The starting design is a 116-residue nanobody whose binding loops and framework lie across strands and neighbouring loops of its target, the small subunit of assimilatory nitrite reductase (NAD(P)H) from Pseudomonadota. All complexes described here are computer models, and the binding outcomes are predictions drawn from them.

Target sequence: MSNLATDYPAETTPAHHEDWLPIGHLDDIPRQGARVVARPEGDDIAIFRTADDALFAIGNRCPHQGGPLDQGLVHGHRVTCPLHGWRIQLEQGEAVAPDQGCVPRFPIRRDDRGNLYVRLTPVDAVKDAPET

Starting design: QVQLQESGGGLVQAGGSLRLSCVASGRDFESMQIVWFRQAPGKERKFVAAIFRDRTNYAESVKGRFTISRDNAKNTVHLQMNSLKPEDTAVYYCHSFNLRANDKYWGKGTQVTVSS

Predicted starting complex, target first:
Amino acid sequence: MSNLATDYPAETTPAHHEDWLPIGHLDDIPRQGARVVARPEGDDIAIFRTADDALFAIGNRCPHQGGPLDQGLVHGHRVTCPLHGWRIQLEQGEAVAPDQGCVPRFPIRRDDRGNLYVRLTPVDAVKDAPET
Amino acid sequence: QVQLQESGGGLVQAGGSLRLSCVASGRDFESMQIVWFRQAPGKERKFVAAIFRDRTNYAESVKGRFTISRDNAKNTVHLQMNSLKPEDTAVYYCHSFNLRANDKYWGKGTQVTVSS
Repeated sequence: MSNLATDYPAETTPAHHEDWLPIGHLDDIPRQGARVVARPEGDDIAIFRTADDALFAIGNRCPHQGGPLDQGLVHGHRVTCPLHGWRIQLEQGEAVAPDQGCVPRFPIRRDDRGNLYVRLTPVDAVKDAPET
Repeated sequence: QVQLQESGGGLVQAGGSLRLSCVASGRDFESMQIVWFRQAPGKERKFVAAIFRDRTNYAESVKGRFTISRDNAKNTVHLQMNSLKPEDTAVYYCHSFNLRANDKYWGKGTQVTVSS
């Protein structure tokens, strides 16, 4: 009875949702492919859909020499830049060793109906290194 | 090829209203997403409102004051801006994209100035 659970509206609006940009639907992005969303400033965002339907949103400019990551080959949770073959790990936006560098990551969501939303403000880069 | 043209900007006193329009030329208007961004002097462009088919979304700072709508017969998206504040002063840009087609377009912007 305390489970007269609050009737949730068709959508939830917690504070962290306030800047979500609707961008389309999961079906708009081919598996093992990407689509691009422009930012008003900065590099475009590449939205990747993996073969297992994981979604990742990262800056579209390869850290090496700016190759367009959306045109890269997607395999597993990595994309291979078309310019010089740098591999970027999609979860963290980081180059795979021996390459180095990173791209910004952006929050991306999918709702129950497959609609997609992205935030245009990158995820804060939380230092994983211990405090010094 | 899509072209976007904003109109309806101008000078208005605080508490007033303006209605912006974004007219899209080109095919498949009904499948376009239309987003309004704004850029205050010396600041980054910020998301304001978006419409995709029958779905809308708003920046928190404008919820309840701004309403985005589309008129498919006229290939036009409107941004009704009520209860305007000086902090709404900015150049307002219309942006369109189609995720499936991987297309994106920007308008040239329209100035909104809200005097106190």

Residues are numbered sequentially along each chain, without an antibody numbering scheme. The binder's Q33, V35, F47, A50, F52 and F97 cover the target's L21–G24 strand. In CDR3, L99 rests against the target's I23, D28, I29 and R35, while R100 and K104 form salt bridges with its D28 and D44. Each variant is built on, and compared with, the best design so far, called the working design.

## Variant 1: R55G, R100K, K104D

With R55G, R100K and K104D, binding probably deteriorates sharply. No reliable pose emerges. G55 cannot keep the arginine's hydrogen bond to the target's Y117, and D104 puts an acid where lysine paired with the target's D44. Either could hurt, but neither is separated from R100K.

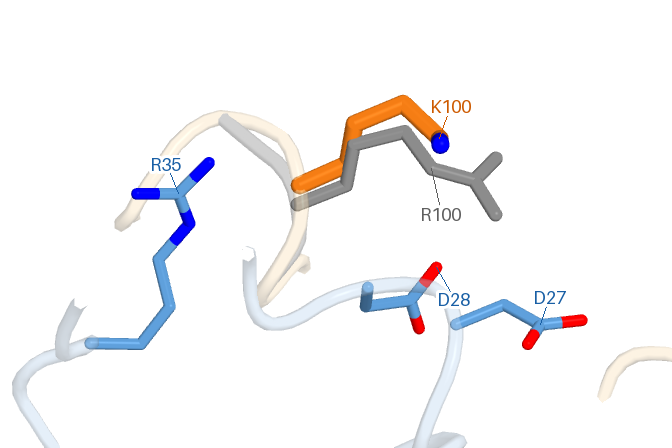
R100K beside the target's D27, D28 and R35, with the old side chain gray, the new one orange and target residues blue. Throughout, dashed lines are the polar contacts of just the one model drawn; some don't hold up in repeat predictions, and the text doesn't count them.

## Variant 2: L99Y, K104R

Versus the working design, the L99Y, K104R variant is predicted to be a much weaker binder. Its placement is uncertain. K104R preserves the charge facing the target's D44, so the likelier problem is the tyrosine's hydroxyl near the target's nonpolar I23 and I29.

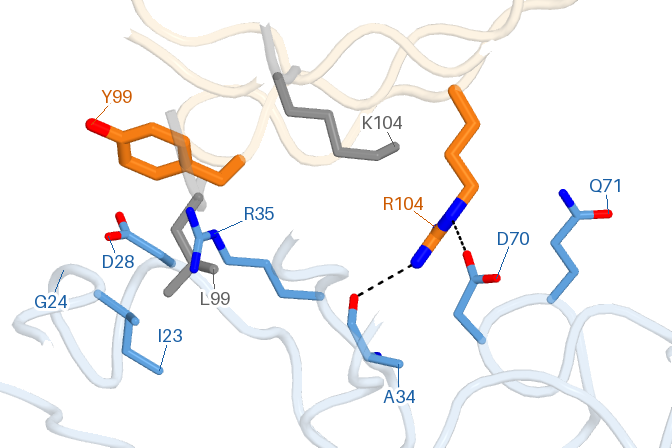
L99Y and K104R, with target residues including I23, D28 and R35.

## Variant 3: R55G, F97L

The predicted effect of R55G with F97L is strongly unfavorable, and the model settles on no clear arrangement. R55G removes the side chain that reached the target's N115 and Y117, while F97L shrinks the one covering its L21 and I23. Their shares of the loss are unknown.

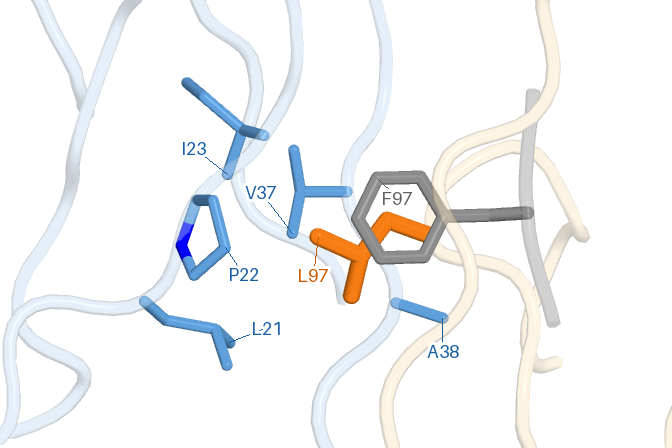
F97L near the target's L21, P22, I23 and V37.

## Variant 4: N57Y

The N57Y variant is predicted to bind less avidly than the working design. In CDR2, N57 hydrogen-bonds to the backbone of the target's W20 and touches its P22. Tyrosine may be too bulky so close to that backbone, although no dependable pose is available to show it.

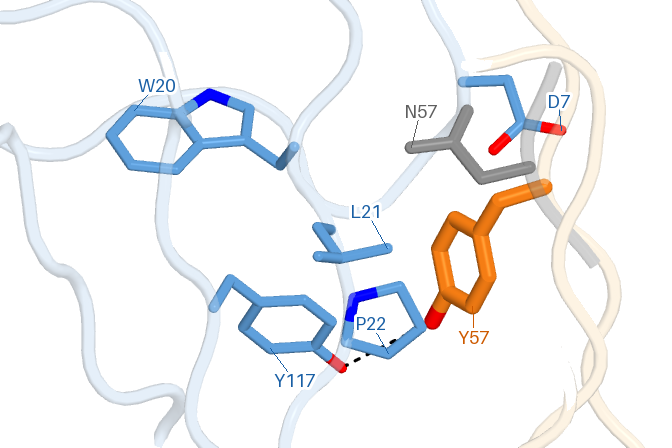
N57Y near the target's W20, L21 and P22.

## Variant 5: V35A

Predicted binding after V35A is greatly reduced, and the complex is poorly defined. The binder's V35 touches only the target's L21, which hardly explains so large an effect. Alanine may also leave a gap among the binder's own side chains.

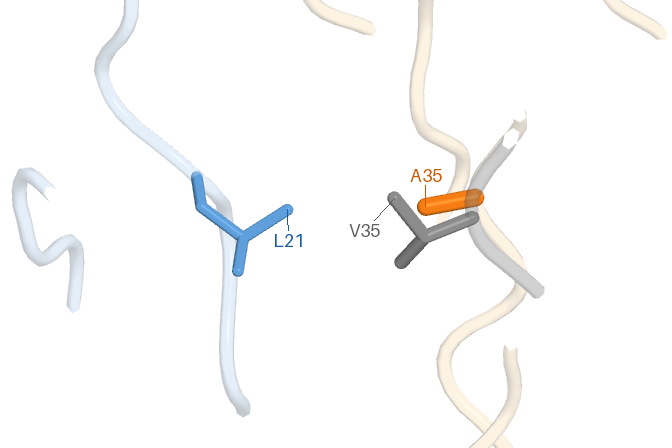
V35A opposite the target's L21.

## Variant 6: N102K

The N102K variant's computed affinity sinks far below that of the working design. N102 lies against the target's R35 and hydrogen-bonds to the backbone of its V36. No trustworthy pose results, but losing the amide and placing a positive charge beside that arginine are plausible causes.

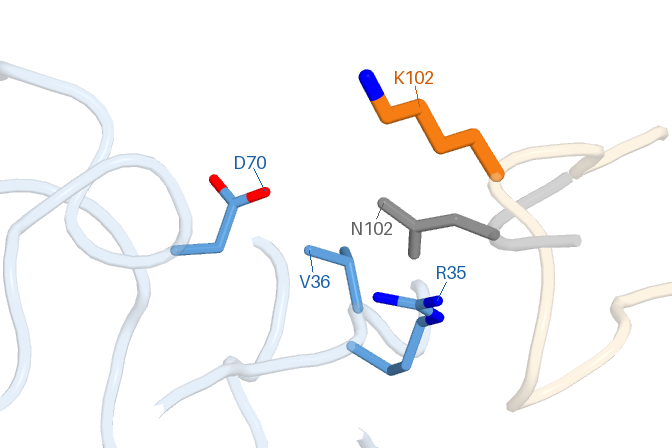
N102K laid onto the earlier design's pose, with the target's R35, V36 and D70.

## Variant 7: A50E, L99V

For the A50E, L99V variant, binding probably deteriorates severely, with no convincing docked position. Glutamate brings a charge where a methyl group met the target's P22, and valine has less reach than leucine toward the target's I23 and I29. Either could spoil the nonpolar fit.

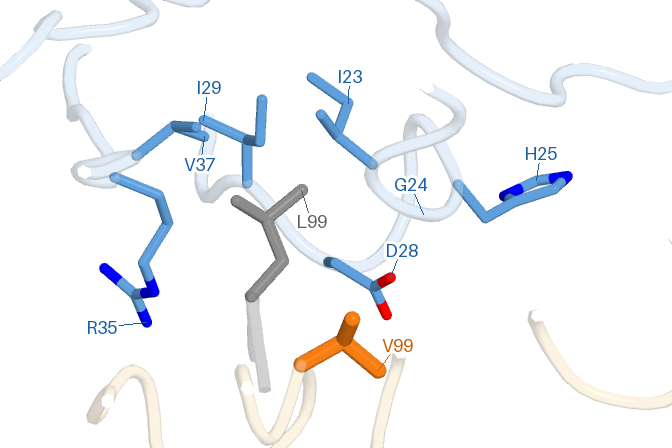
L99V laid onto the earlier design's pose, near the target's I23, D28, I29 and R35.

## Variant 8: Y58S, F97Y

The Y58S, F97Y variant is modelled as a far weaker binder than the working design. Its orientation is unresolved. Y58 only grazes the target's E18, whereas F97 covers its L21 and I23. A hydroxyl on that greasy patch is suspect, though Y58S could also disturb the binder itself.

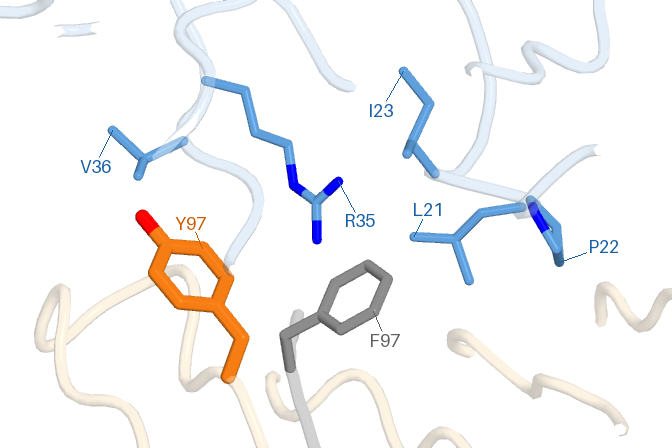
F97Y near the target's L21, P22 and I23.

## Variant 9: R100L

R100L is predicted to be highly unfavorable for binding, and yields no credible pose. R100 forms a salt bridge with the target's D28 and, through its backbone, a hydrogen bond to the target's R35. Since leucine keeps that backbone, the result suggests that a long, positive side chain suits this acidic site.

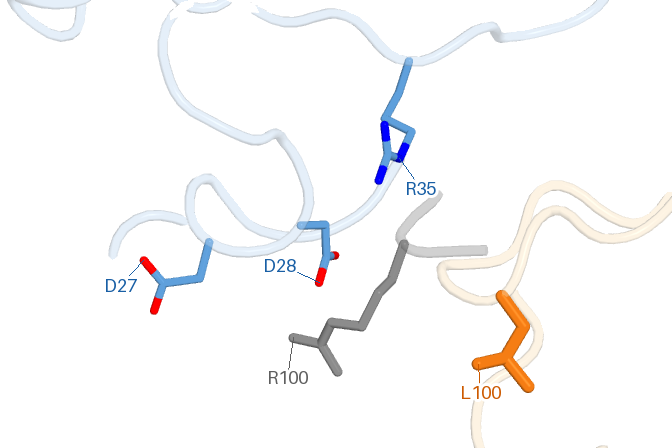
R100L laid onto the earlier design's pose, beside the target's D27, D28 and R35.

## Variant 10: Q33L, F97Y, R100I

The Q33L, F97Y, R100I variant is expected to bind much less avidly, and cannot be placed with confidence. It removes the polar group beside the target's P22, repeats the hydroxyl near its L21 and I23, and again withdraws the charge facing its D28. No single cause can be picked out.

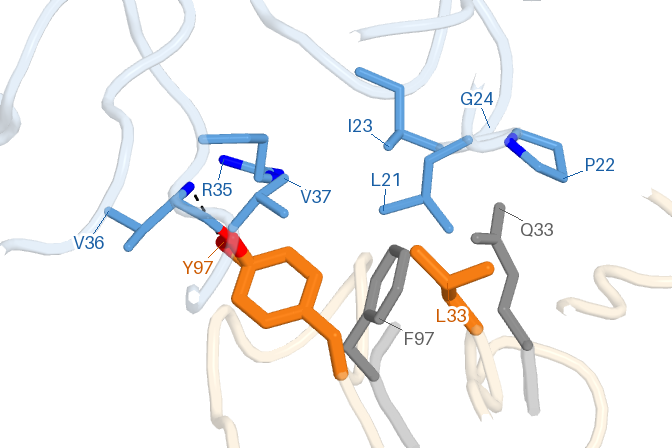
F97Y and Q33L, with target residues including L21, P22 and I23.

## Variant 11: F52Y, N57G

Predicted binding after F52Y and N57G is greatly improved. Y52 touches the target's P22 as well as G24. G57 gives up the hydrogen bond to the target's W20 and makes little contact, but its neighbour Y58 gains a backbone-to-backbone hydrogen bond with the target's D19. The binder's R55 also gains contact with P22 and a hydrogen bond to N115 on the target, while the binder's V35, F37 and K104 each lose a contact.

Glycine may let CDR2 settle closer, although the two substitutions are not tested apart. Both are carried into the working design.

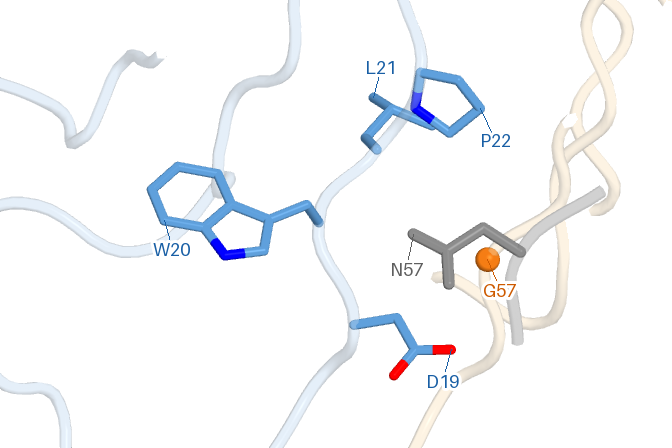
N57G beside the target's D19, W20, L21 and P22.

## Variant 12: Y52R

The Y52R variant's predicted affinity falls below that of the working design. Arginine keeps contact with the target's G24 and adds a salt bridge to its D28, but leaves its P22. The binder's R55 also loses P22 and its hydrogen bond to the target's N115. A ring against the proline appears to be worth more than the extra ion pair.

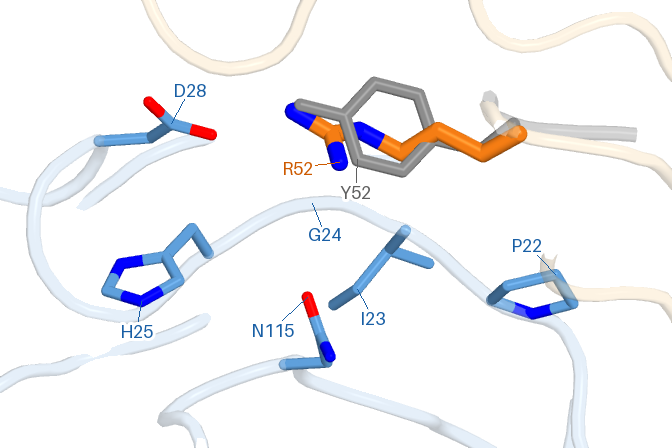
Y52R with the target's P22, G24, D28 and N115.

## Variant 13: Y52F, R55K, Y58K

With Y52F, R55K and Y58K, binding probably deteriorates. F52 retains the tyrosine's contacts with the target's P22 and G24. K55 still touches P22 but loses the target's N115 and Y117, and K58 keeps only part of the hydrogen bonding to the target's D19. The contacts point toward positions 55 and 58, without isolating either.

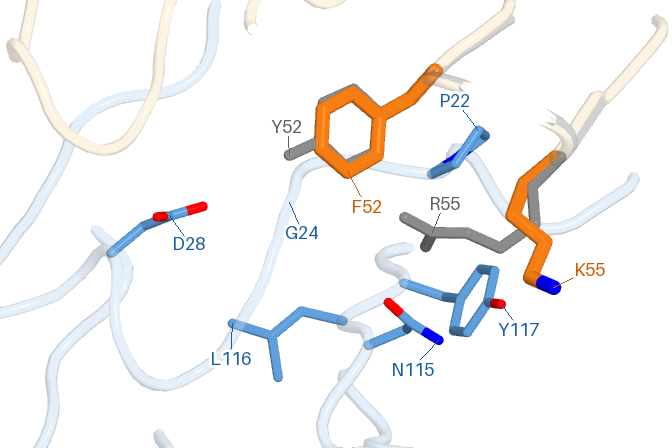
R55K and Y52F with the target's P22, G24, N115 and Y117.

## Variant 14: Y58E, L99R

Versus the working design, the Y58E, L99R variant is expected to be a much weaker binder. The model finds no dependable placement. E58 would bring an acid near the target's D19, while R99 would put a positive charge beside the target's R35 and nonpolar I23 and I29. Both look like mismatches.

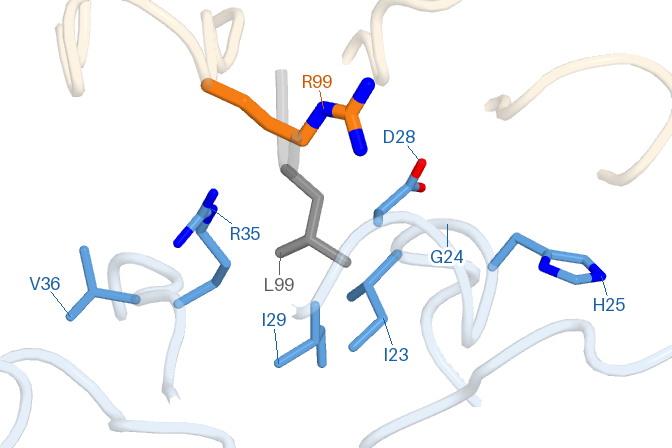
L99R laid onto the earlier design's pose, near the target's I23, D28, I29 and R35.

## Variant 15: Q33S

The predicted effect of Q33S is favorable. In CDR1, serine keeps the glutamine's hydrogen bond to the backbone of the target's I23 while shedding its packing against that residue. The binder's V35 regains the target's L21, although K63 loses a hydrogen bond to the target's H17. A shorter polar side chain may allow a closer approach, and Q33S joins the working design.

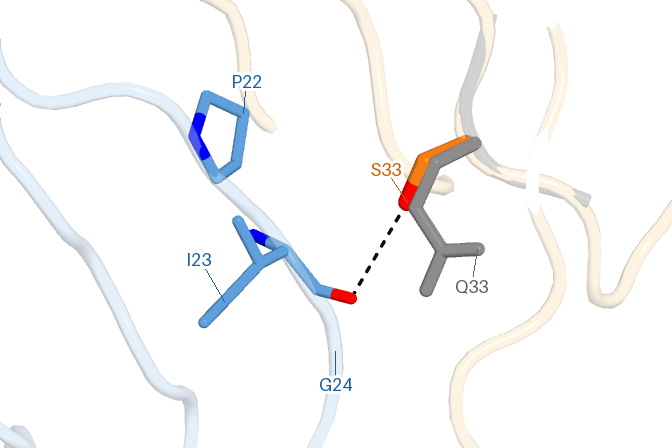
Q33S beside the target's P22, I23 and G24.

## Variant 16: F97I, L99F, R100K

The F97I, L99F, R100K variant is predicted to bind more avidly than the working design. F99 keeps the leucine's contacts and extends to the target's G24 and V37, while I97 only brushes the target's I23 and V37, which F97 covered. K100 stays against the target's D28 but loses the salt bridge and the backbone bond to its R35.

The ring at 99 may fill space vacated at 97, but the gain belongs to the three substitutions together, and all are carried forward.

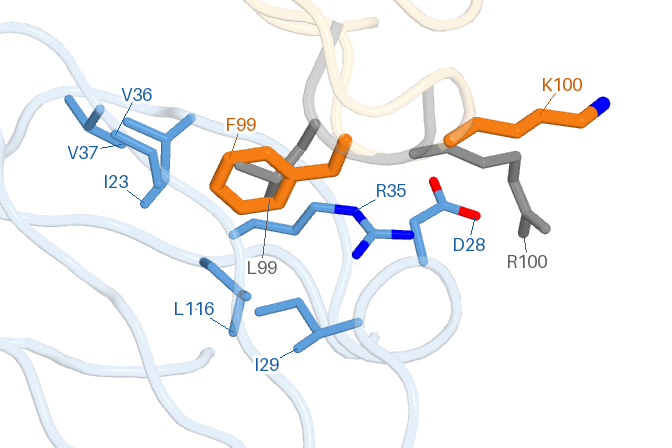
L99F and R100K with the target's I23, D28, I29, R35 and V37.

## Variant 17: F99L, K104R

Predicted binding after F99L and K104R is essentially unchanged. L99 loses the target's V37, which the binder's I97 now packs against. R104 trades the salt bridge with the target's D44 for a hydrogen bond to the backbone of its V36. These exchanges may balance, suggesting that a ring at 99 is not essential. The working design keeps F99 and K104.

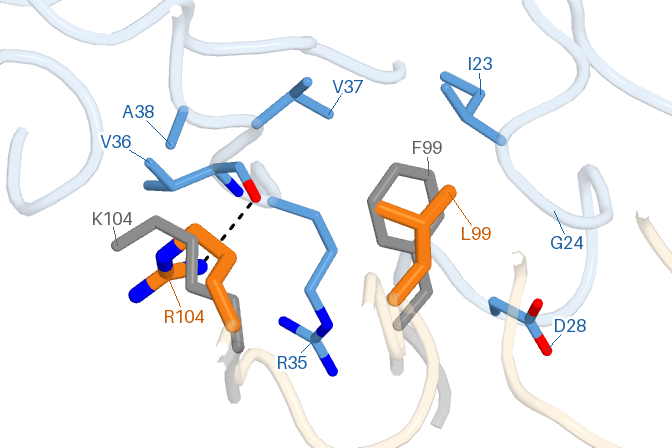
F99L and K104R with the target's I23, R35, V36, V37 and A38.

## Variant 18: R53D, G57N

The R53D, G57N variant's modelled affinity sinks far below that of the working design. R53 only skims the target's H25 and N115, and D53 makes no lasting contact. N57 restores the hydrogen bond to the target's W20, while the binder's F99 loses the target's G24 and D28. Asparagine may displace the binder, or the charge reversal may cost more than the contacts reveal.

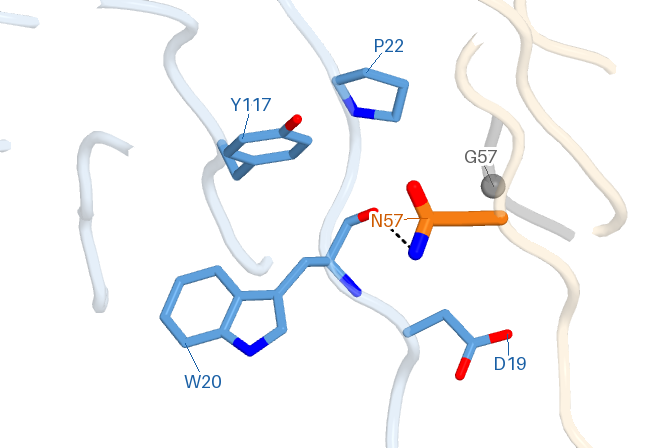
G57N beside the target's D19, W20 and P22.

## The resulting design

The best design overall is variant 16, which carries Q33S, F52Y, N57G, F97I, L99F and R100K. It is predicted to bind far better than the starting design, with a confidently modelled interface.

Final design: QVQLQESGGGLVQAGGSLRLSCVASGRDFESMSIVWFRQAPGKERKFVAAIYRDRTGYAESVKGRFTISRDNAKNTVHLQMNSLKPEDTAVYYCHSINFKANDKYWGKGTQVTVSS

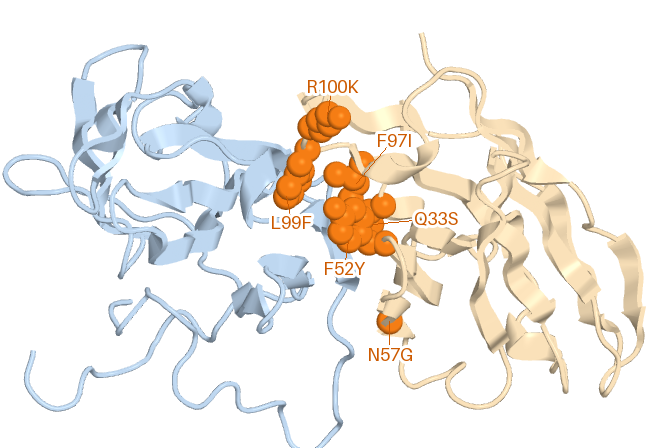
The whole final complex, with the target pale blue, the binder pale orange and side chains that differ from the start as orange spheres.

## What the target asks of a binder

The predictions favor close, largely nonpolar coverage of the target's L21–G24 strand, with valine at binder position 35, alanine at 50 and an aromatic ring at 52. They also favor a small polar residue at 33 that can bond to the strand's backbone, and glycine at 57, in the company of Y52. Position 99 suits phenylalanine or leucine against the target's I23 and I29, with phenylalanine or isoleucine beside it at 97.

Around this core, the favored residues meet the target's acids and exposed backbone. In the final model, the binder's R55 pairs with the target's D111 and rests on its N115 and Y117, while Y58 and K63 engage the target's D19. Positions 100 and 104 accept lysine or arginine in the combinations that fare well, and 102 prefers asparagine to lysine beside the target's R35.

The single substitutions argue against alanine at 35, arginine at 52, tyrosine at 57, lysine at 102 and leucine at 100. With less certainty, the combinations argue against tyrosine at 97 or 99, a charge at 50 or 99, acids at 53, 58 or 104, and replacing R55. An added salt bridge or hydrogen bond does not by itself improve predicted binding, which appears to depend more on how closely the surfaces fit.